# Side-chain swaps in an antibody Fv against a PRC-barrel protein

The binder covers a patch of strands and neighboring loops on a PRC-barrel domain-containing protein from Nitrososphaerota. Aromatic and aliphatic side chains lie there beside acidic and basic ones. All structures and outcomes below come from structure prediction, with no binding measured experimentally.

Target: MDWKEISNSKKVVRASDQRLCGNVFAEYNENIIVIQGVEIKSREYMIPKSKVDHYDGKEVYLSIPYDKLSEFDF

Starting Fv: VH: EVQLVQSGAEVKKPGASVKVSCKASGFTFTKSFIHWVRQRPGQGLEWIGWIKLYLGFIMFDPKFQGKARITVDASISTAYLELSRLRSDDTAVYYCSREGLEYWGQGTLVTVSS VL: AVVMTQTPLSLPVTLGQPASISCKSSQSLLLDDGEYDLNWFQQRPGQSPKRLIYLGAKRSSGVPDRFSGSGSGTDFTLKISRVEAEDLGVYYCWQVTNFLGTFGQGTKLEIK

In silico complex, binder last:
Amino acid sequence: MDWKEISNSKKVVRASDQRLCGNVFAEYNENIIVIQGVEIKSREYMIPKSKVDHYDGKEVYLSIPYDKLSEFDF
Amino acid sequence: EVQLVQSGAEVKKPGASVKVSCKASGFTFTKSFIHWVRQRPGQGLEWIGWIKLYLGFIMFDPKFQGKARITVDASISTAYLELSRLRSDDTAVYYCSREGLEYWGQGTLVTVSS
Amino acid sequence: AVVMTQTPLSLPVTLGQPASISCKSSQSLLLDDGEYDLNWFQQRPGQSPKRLIYLGAKRSSGVPDRFSGSGSGTDFTLKISRVEAEDLGVYYCWQVTNFLGTFGQGTKLEIK
């Protein structure tokens, strides 16, 4: 998985239930930084790369459902 | 009191570059954003891009990708917009604003003429 | 990119009468908490823009209550209950859903 290309392109991230999680903004150690929302009301997640299920060349899909994203707030 | 104070007017020739500054005061750096917006003579507002100050993340409108650069000097609470290879249709007032576009700088007129 | 379409582009008004400006987005502006990322700005001649409404319907500090925002999904409206001379200028809608921002084309509010 080419995380530099994915983060530079700000690829879309979806949860296992297909809900929109935001976009990949950076790679940081064994994590990715995902930001969702608008700037006055954003959610920012540091998600372990181990929670990424796959990348289809367009979007990143997580192995966790959307309602578990709050566990990765930073 | 939150303020955004921009650098003064610039006159440039086609092909040159310009760097506009936006100095913030009245707050500490947090998870905030600085937007850049331009307004060409007699026209509407055009969003250029933003920088997220804490982590330095940047997004641009596609038409400014490769044309614009946004940088920050956090030690002086200042954001910069740099435009390269200026053309006459880059003549505009350039504004900075914080997240939510609640606070606006006074604008910086950049004139590009031969 | 989300396209924001304002109507009308020019709105002649009589002072003391209501005014209404429409903004339509090319895709839903719904946020994950049920609010909408639709914001309204006023620009008086020769001035920087001023935010009037954010998150669909919330008035910014110091904005008179004659200004109201409404709408949902892709269809949004700014209303001025009674136009005053200080309200003349250009009005813009704005969104930054998924961190890519776009303005509407603007609506010029001018004396009939």

Numbering is sequential along each chain. Each variant is made from, and compared with, the incumbent, the best design so far.

## 1. Light-chain V96→I

Light-chain V96, in CDR-L3, rests against target E39. Isoleucine leaves the prediction essentially unchanged and is not adopted. It keeps the contact, suggesting that an extra methyl group fits but adds nothing.

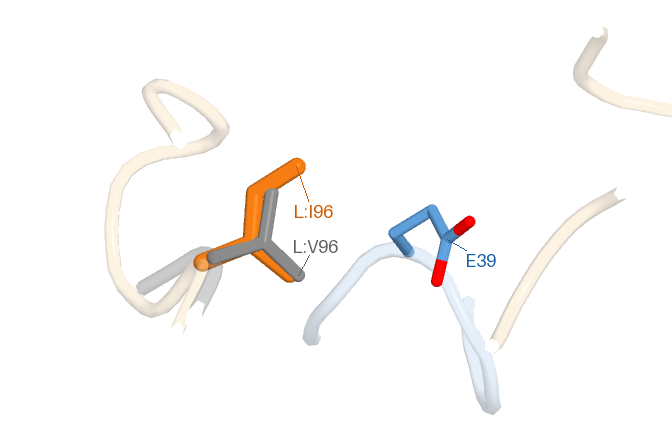
Light-chain V96→I beside target E39, with the old side chain gray, the new one orange and target residues blue. Throughout, dashed lines are the polar contacts of just the one model drawn; some don't hold up in repeat predictions, and the text doesn't count them.

## 2. Light-chain D37→T

Light-chain D37, in CDR-L1, contacts target V38. The calculation is indifferent to the swap, so aspartate stays. Threonine also meets V38, which implies that this contact needs no charge.

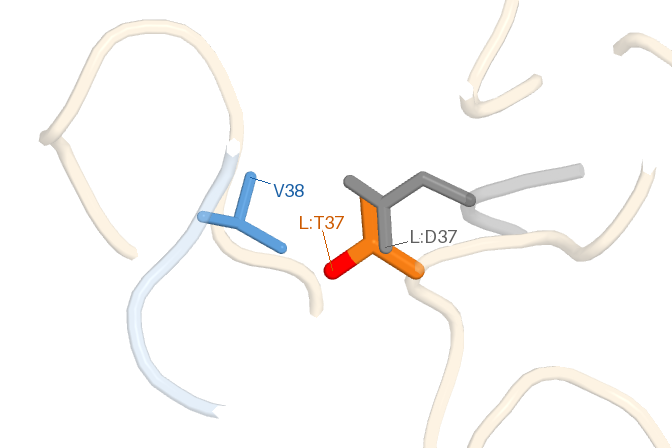
Light-chain D37→T beside target V38.

## 3. Light-chain D32→S

Light-chain D32, in CDR-L1, only grazes target Q36 and Y66. The modelled interface improves, and this variant becomes the incumbent. Serine lies marginally against target L20, while light-chain F99 gains target K10 and N23 and heavy-chain F57 loses target A26 and I35. Shedding an unpaired charge may help, though the contacts give no clear explanation.

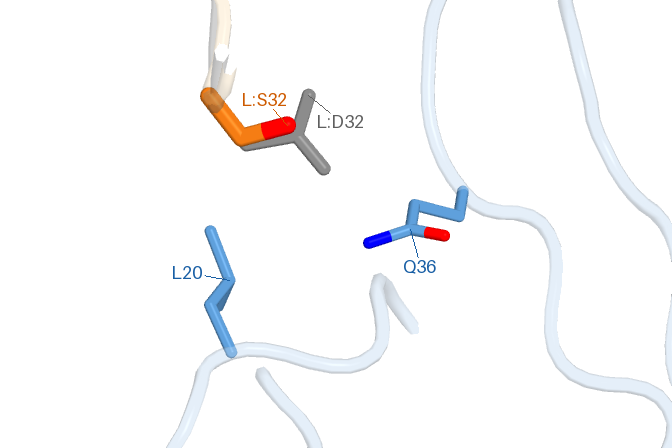
Light-chain D32→S with target L20 and Q36.

## 4. Heavy-chain Y54→L and light-chain F99→K

Heavy-chain Y54, in CDR-H2, meets target F74, and light-chain F99, in CDR-L3, spans target K10, N23, F25 and I35. The pair is strongly disfavored by the calculation. The Fv can no longer be placed reliably. Losing both rings and putting a charge near K10 could account for this, but the swaps cannot be judged separately.

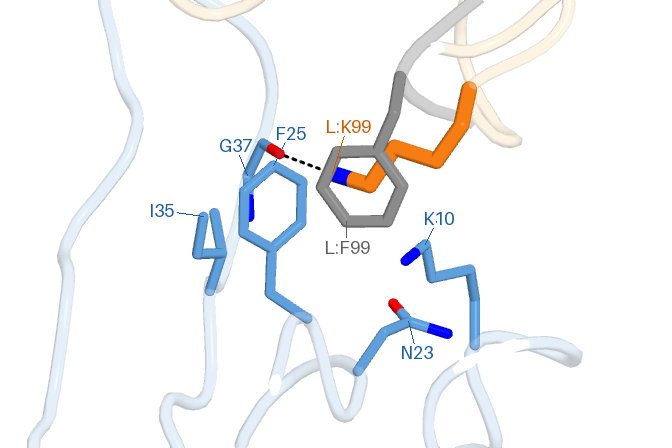
Light-chain F99→K with target K10, N23, F25 and I35.

## 5. Light-chain F99→L

Here only the light-chain ring over target K10, N23, F25 and I35 is replaced. The variant is expected to be a weaker binder. Leucine keeps F25 and I35 but trades K10 and N23 for G37 and V38. Hydrophobicity alone seems insufficient where a flat ring offers broader coverage.

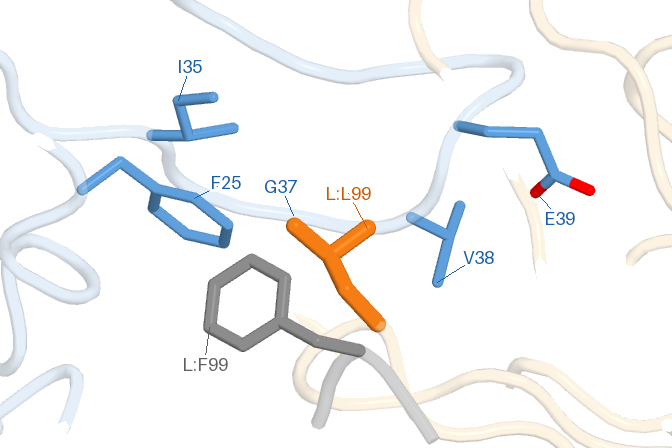
Light-chain F99→L with target F25, I35, G37 and V38.

## 6. Light-chain V96→L

The light-chain valine against target E39 now becomes leucine. The modelled interface deteriorates. The E39 contact persists, and since isoleucine is tolerated, the difficulty may be leucine's branching farther from the backbone.

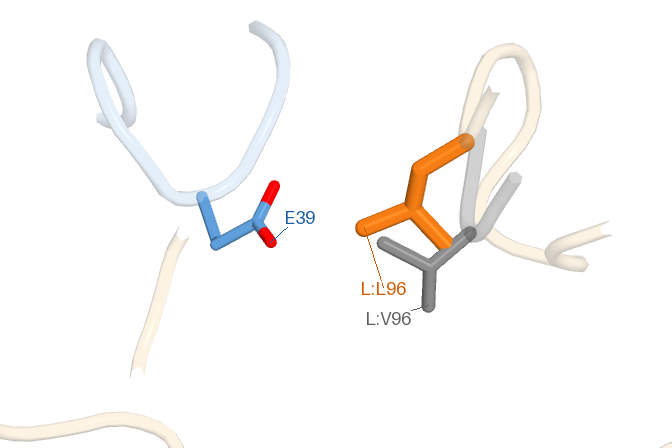
Light-chain V96→L beside target E39.

## 7. Heavy-chain F33→H

Heavy-chain F33, in CDR-H1, lies against target E39. Histidine is expected to hurt. It retains the contact and even adds a hydrogen bond to E39, which perhaps fails to repay the burial of a smaller, more polar ring.

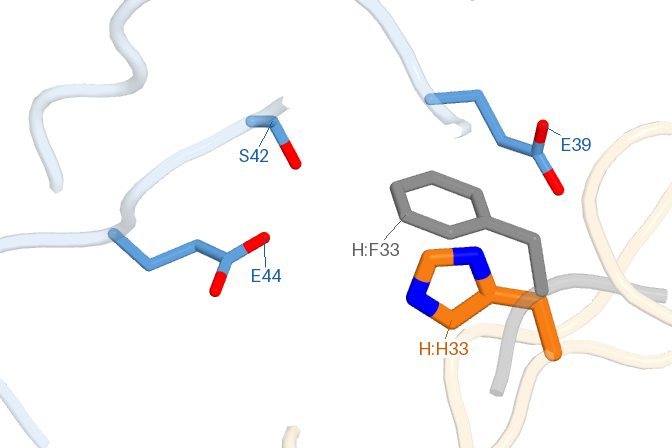
Heavy-chain F33→H with target E39, S42 and E44.

## 8. Light-chain T97→L

Light-chain T97, in CDR-L3, just brushes target V38. The calculation disfavors this swap. Leucine gets no better purchase on V38, while light-chain F99 loses target K10 and N23 and heavy-chain H35 lies less closely against target E39. The cost may be indirect, through a change in loop shape.

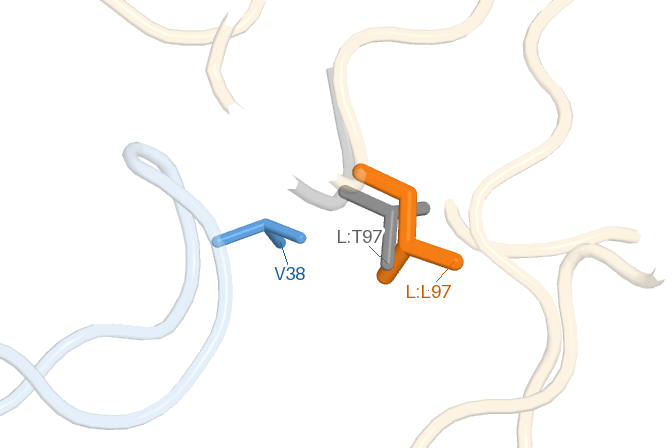
Light-chain T97→L near target V38.

## 9. Heavy-chain W50→M and light-chain L31→M

Heavy-chain W50, in CDR-H2, contacts target F25, and light-chain L31, in CDR-L1, contacts target V38. A much weaker binder is expected, and no dependable binding arrangement emerges. Flexible methionines may hold these hydrophobic spots poorly, although either swap could be responsible.

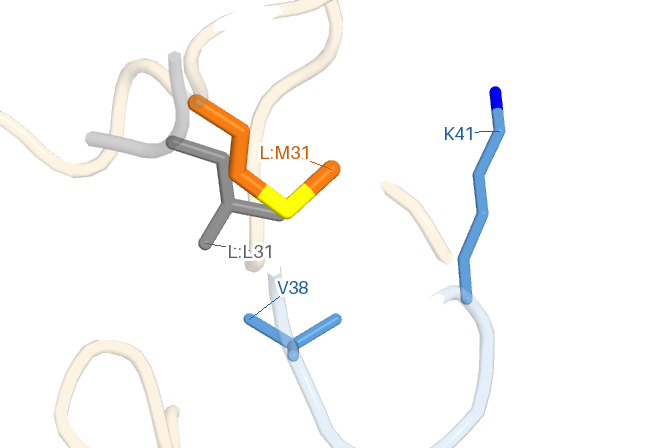
Light-chain L31→M with target V38 and K41.

## 10. Heavy-chain F33→Y

The heavy-chain ring against target E39 gains a hydroxyl. Predicted binding stays about level, and the incumbent stands. Tyrosine keeps E39 and hydrogen-bonds to target E44, but light-chain V96 loses its E39 contact, possibly offsetting the gain.

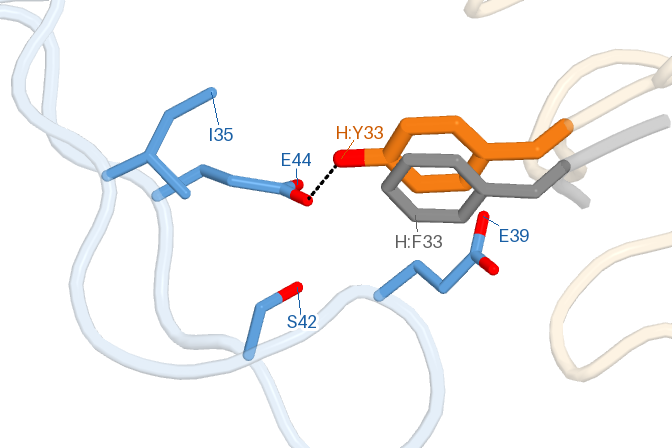
Heavy-chain F33→Y with target I35, E39, S42 and E44.

## 11. Heavy-chain F33→Y and light-chain V96→G

Both original residues touch target E39. The combination is favored by the calculation, and both swaps are carried forward. Y33 now makes a backbone-mediated hydrogen bond with E39, and heavy-chain K31 bonds to the backbone of target F74. G96 gives up E39 and only skims target V38. Because tyrosine alone is neutral, the gain appears to need glycine, alone or in partnership, perhaps to make room around E39.

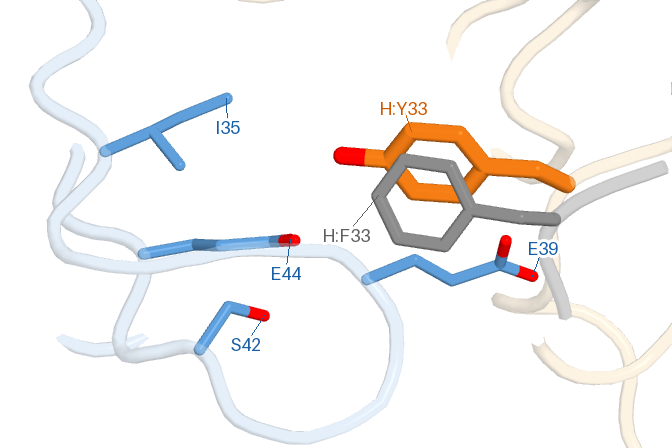
Heavy-chain F33→Y with target I35, E39, S42 and E44.

## 12. Light-chain F99→Y

Light-chain F99 still covers target K10, N23, F25 and I35. With tyrosine, the modelled interface deteriorates sharply. The ring keeps N23 and F25 but loses K10 and I35, and heavy-chain Y54 leaves target F74. The hydroxyl probably fits poorly in this largely nonpolar site and displaces the ring.

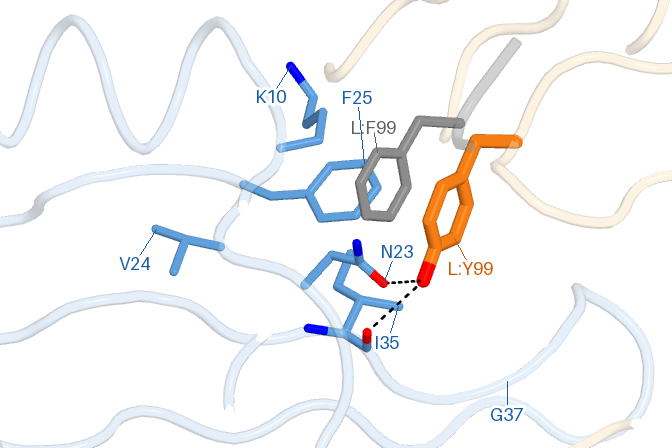
Light-chain F99→Y with target K10, N23, F25 and I35.

## 13. Light-chain G96→S

Light-chain G96 has only a glancing contact with target V38. Serine is expected neither to help nor to hurt, so glycine remains. The contact stays marginal, suggesting that small size matters more than glycine's flexibility.

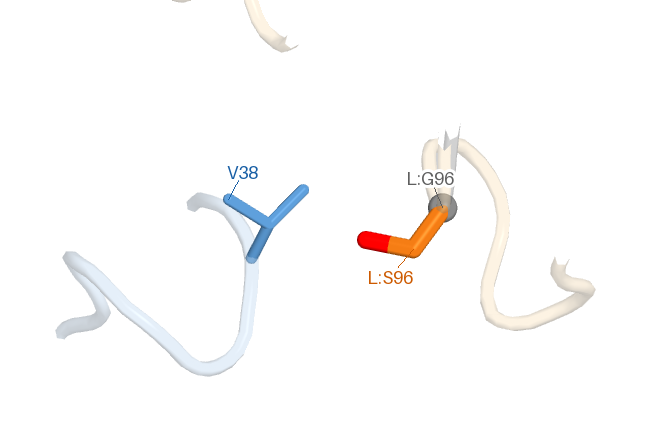
Light-chain G96→S near target V38.

## 14. Heavy-chain S32→N and light-chain D33→N

Heavy-chain S32, in CDR-H1, is at the fringe of target E39, while light-chain D33, in CDR-L1, forms a salt bridge with target K41. Together the swaps are expected to hurt considerably. N32 has no consistent target contact, N33 scarcely reaches K41, and the hydrogen bonds gained in variant 11 disappear. The lost salt bridge is a plausible cause, but neither swap is tested alone.

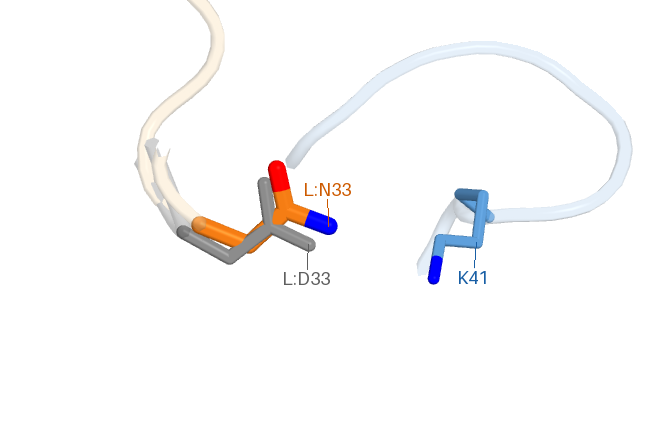
Light-chain D33→N beside target K41.

## 15. Heavy-chain W50→Y

Heavy-chain W50 sits against target F25. The variant is expected to be a stronger binder and becomes the incumbent. Tyrosine preserves the aromatic contact, and heavy-chain K52 now also reaches F25. The smaller ring may let CDR-H2 settle closer to the strand.

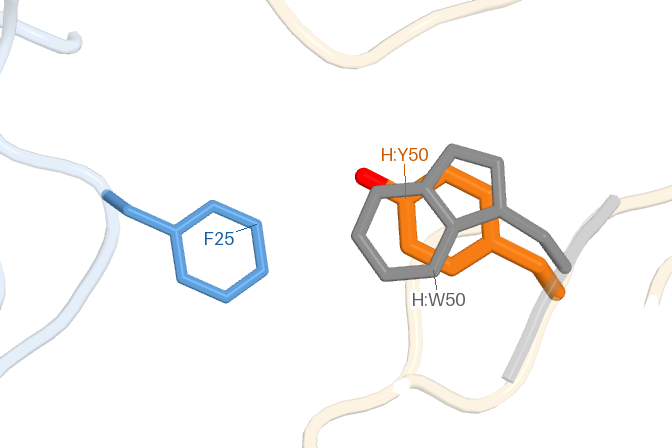
Heavy-chain W50→Y beside target F25.

## 16. Light-chain D37→Y

The light-chain aspartate against target V38 is exchanged for an aromatic residue. The calculation strongly disfavors it and yields no trustworthy placement of the Fv. Since threonine is tolerated, crowding of the target loop is a likelier reason than loss of charge.

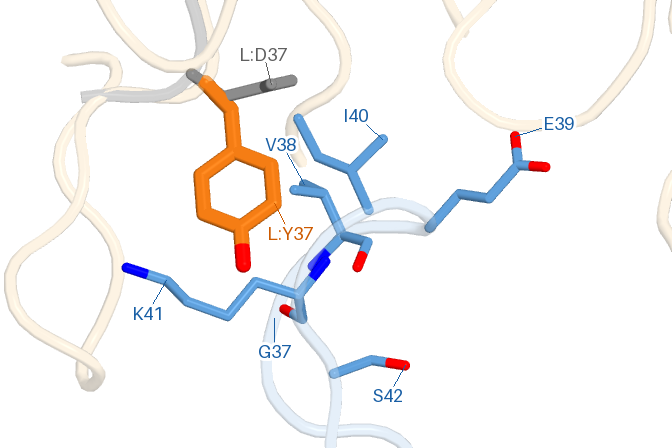
Light-chain D37→Y, laid onto the earlier design's pose, with target G37 through S42.

## 17. Heavy-chain L55→H

Heavy-chain L55, in CDR-H2, touches target Y28 and F74. A large deterioration of the modelled interface follows. Histidine keeps F74 but loses Y28, and heavy-chain K52 slips off target F25 and I35. A polar ring seems ill suited to this hydrophobic spot.

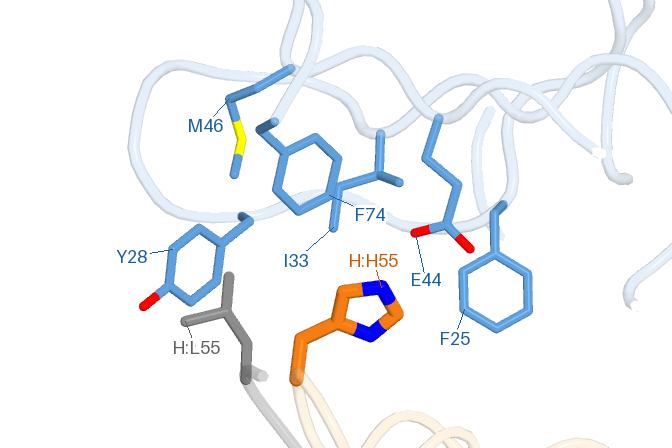
Heavy-chain L55→H with target F25, Y28, I33 and F74.

## 18. Heavy-chain L55→W and light-chain S32→Q

Heavy-chain L55 contacts target Y28 and F74, and light-chain S32 by now hydrogen-bonds to target Q36. This variant is expected to bind far more weakly. Tryptophan loses Y28 but meets target I33, M46 and F74 and hydrogen-bonds to E44. Glutamine keeps a bond to Q36 and adds one to the backbone of target L20. These richer contacts do not explain the result; either larger side chain may strain the fit.

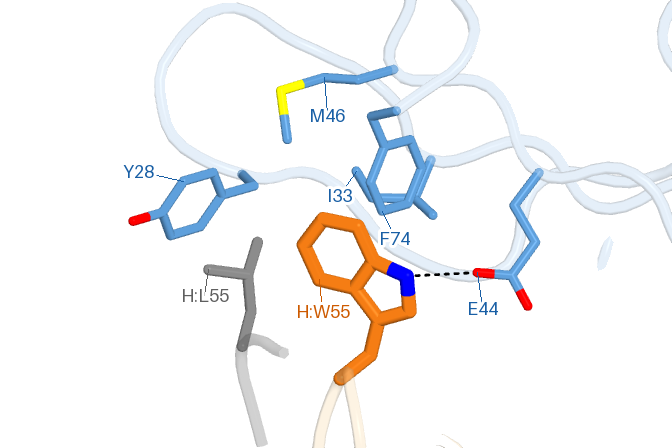
Heavy-chain L55→W with target Y28, I33, E44, M46 and F74.

## The resulting design

Variant 15 is the best overall, combining heavy-chain F33→Y and W50→Y with light-chain D32→S and V96→G. Its interface is modelled with confidence, and it is expected to bind far more strongly than the starting Fv.

Final Fv: VH: EVQLVQSGAEVKKPGASVKVSCKASGFTFTKSYIHWVRQRPGQGLEWIGYIKLYLGFIMFDPKFQGKARITVDASISTAYLELSRLRSDDTAVYYCSREGLEYWGQGTLVTVSS VL: AVVMTQTPLSLPVTLGQPASISCKSSQSLLLSDGEYDLNWFQQRPGQSPKRLIYLGAKRSSGVPDRFSGSGSGTDFTLKISRVEAEDLGVYYCWQGTNFLGTFGQGTKLEIK

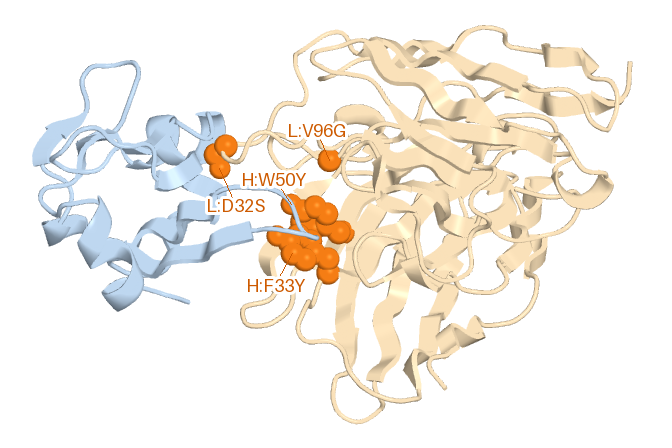
The final complex, with the target pale blue, the binder pale orange and side chains that differ from the start as orange spheres.

## What the predictions favor

On the target strands around F25 and I35, the predictions favor closely fitted aromatic rings: phenylalanine at light-chain 99 and tyrosine at heavy-chain 50. Heavy-chain L55 suits target Y28 and F74. Heavy-chain F57 and the salt bridge from heavy-chain K52 to target E44 complete this patch, though neither is varied.

In the target loop, E39 takes hydrogen bonds from heavy-chain H35 and the backbone of heavy-chain G100. The favored surroundings are tyrosine at heavy-chain 33 together with glycine or serine at light-chain 96. Target V38 meets light-chain L31 and a compact residue at light-chain 37, while target K41 pairs with acidic light-chain D33 and E35. Near target Q36, serine is preferred to aspartate at light-chain 32.

The predictions argue against histidine at heavy-chain 33 or 55, leucine at light-chain 96, 97 or 99, and tyrosine at light-chain 37 or 99. On this surface they appear to reward fit more than added bulk or extra hydrogen bonds.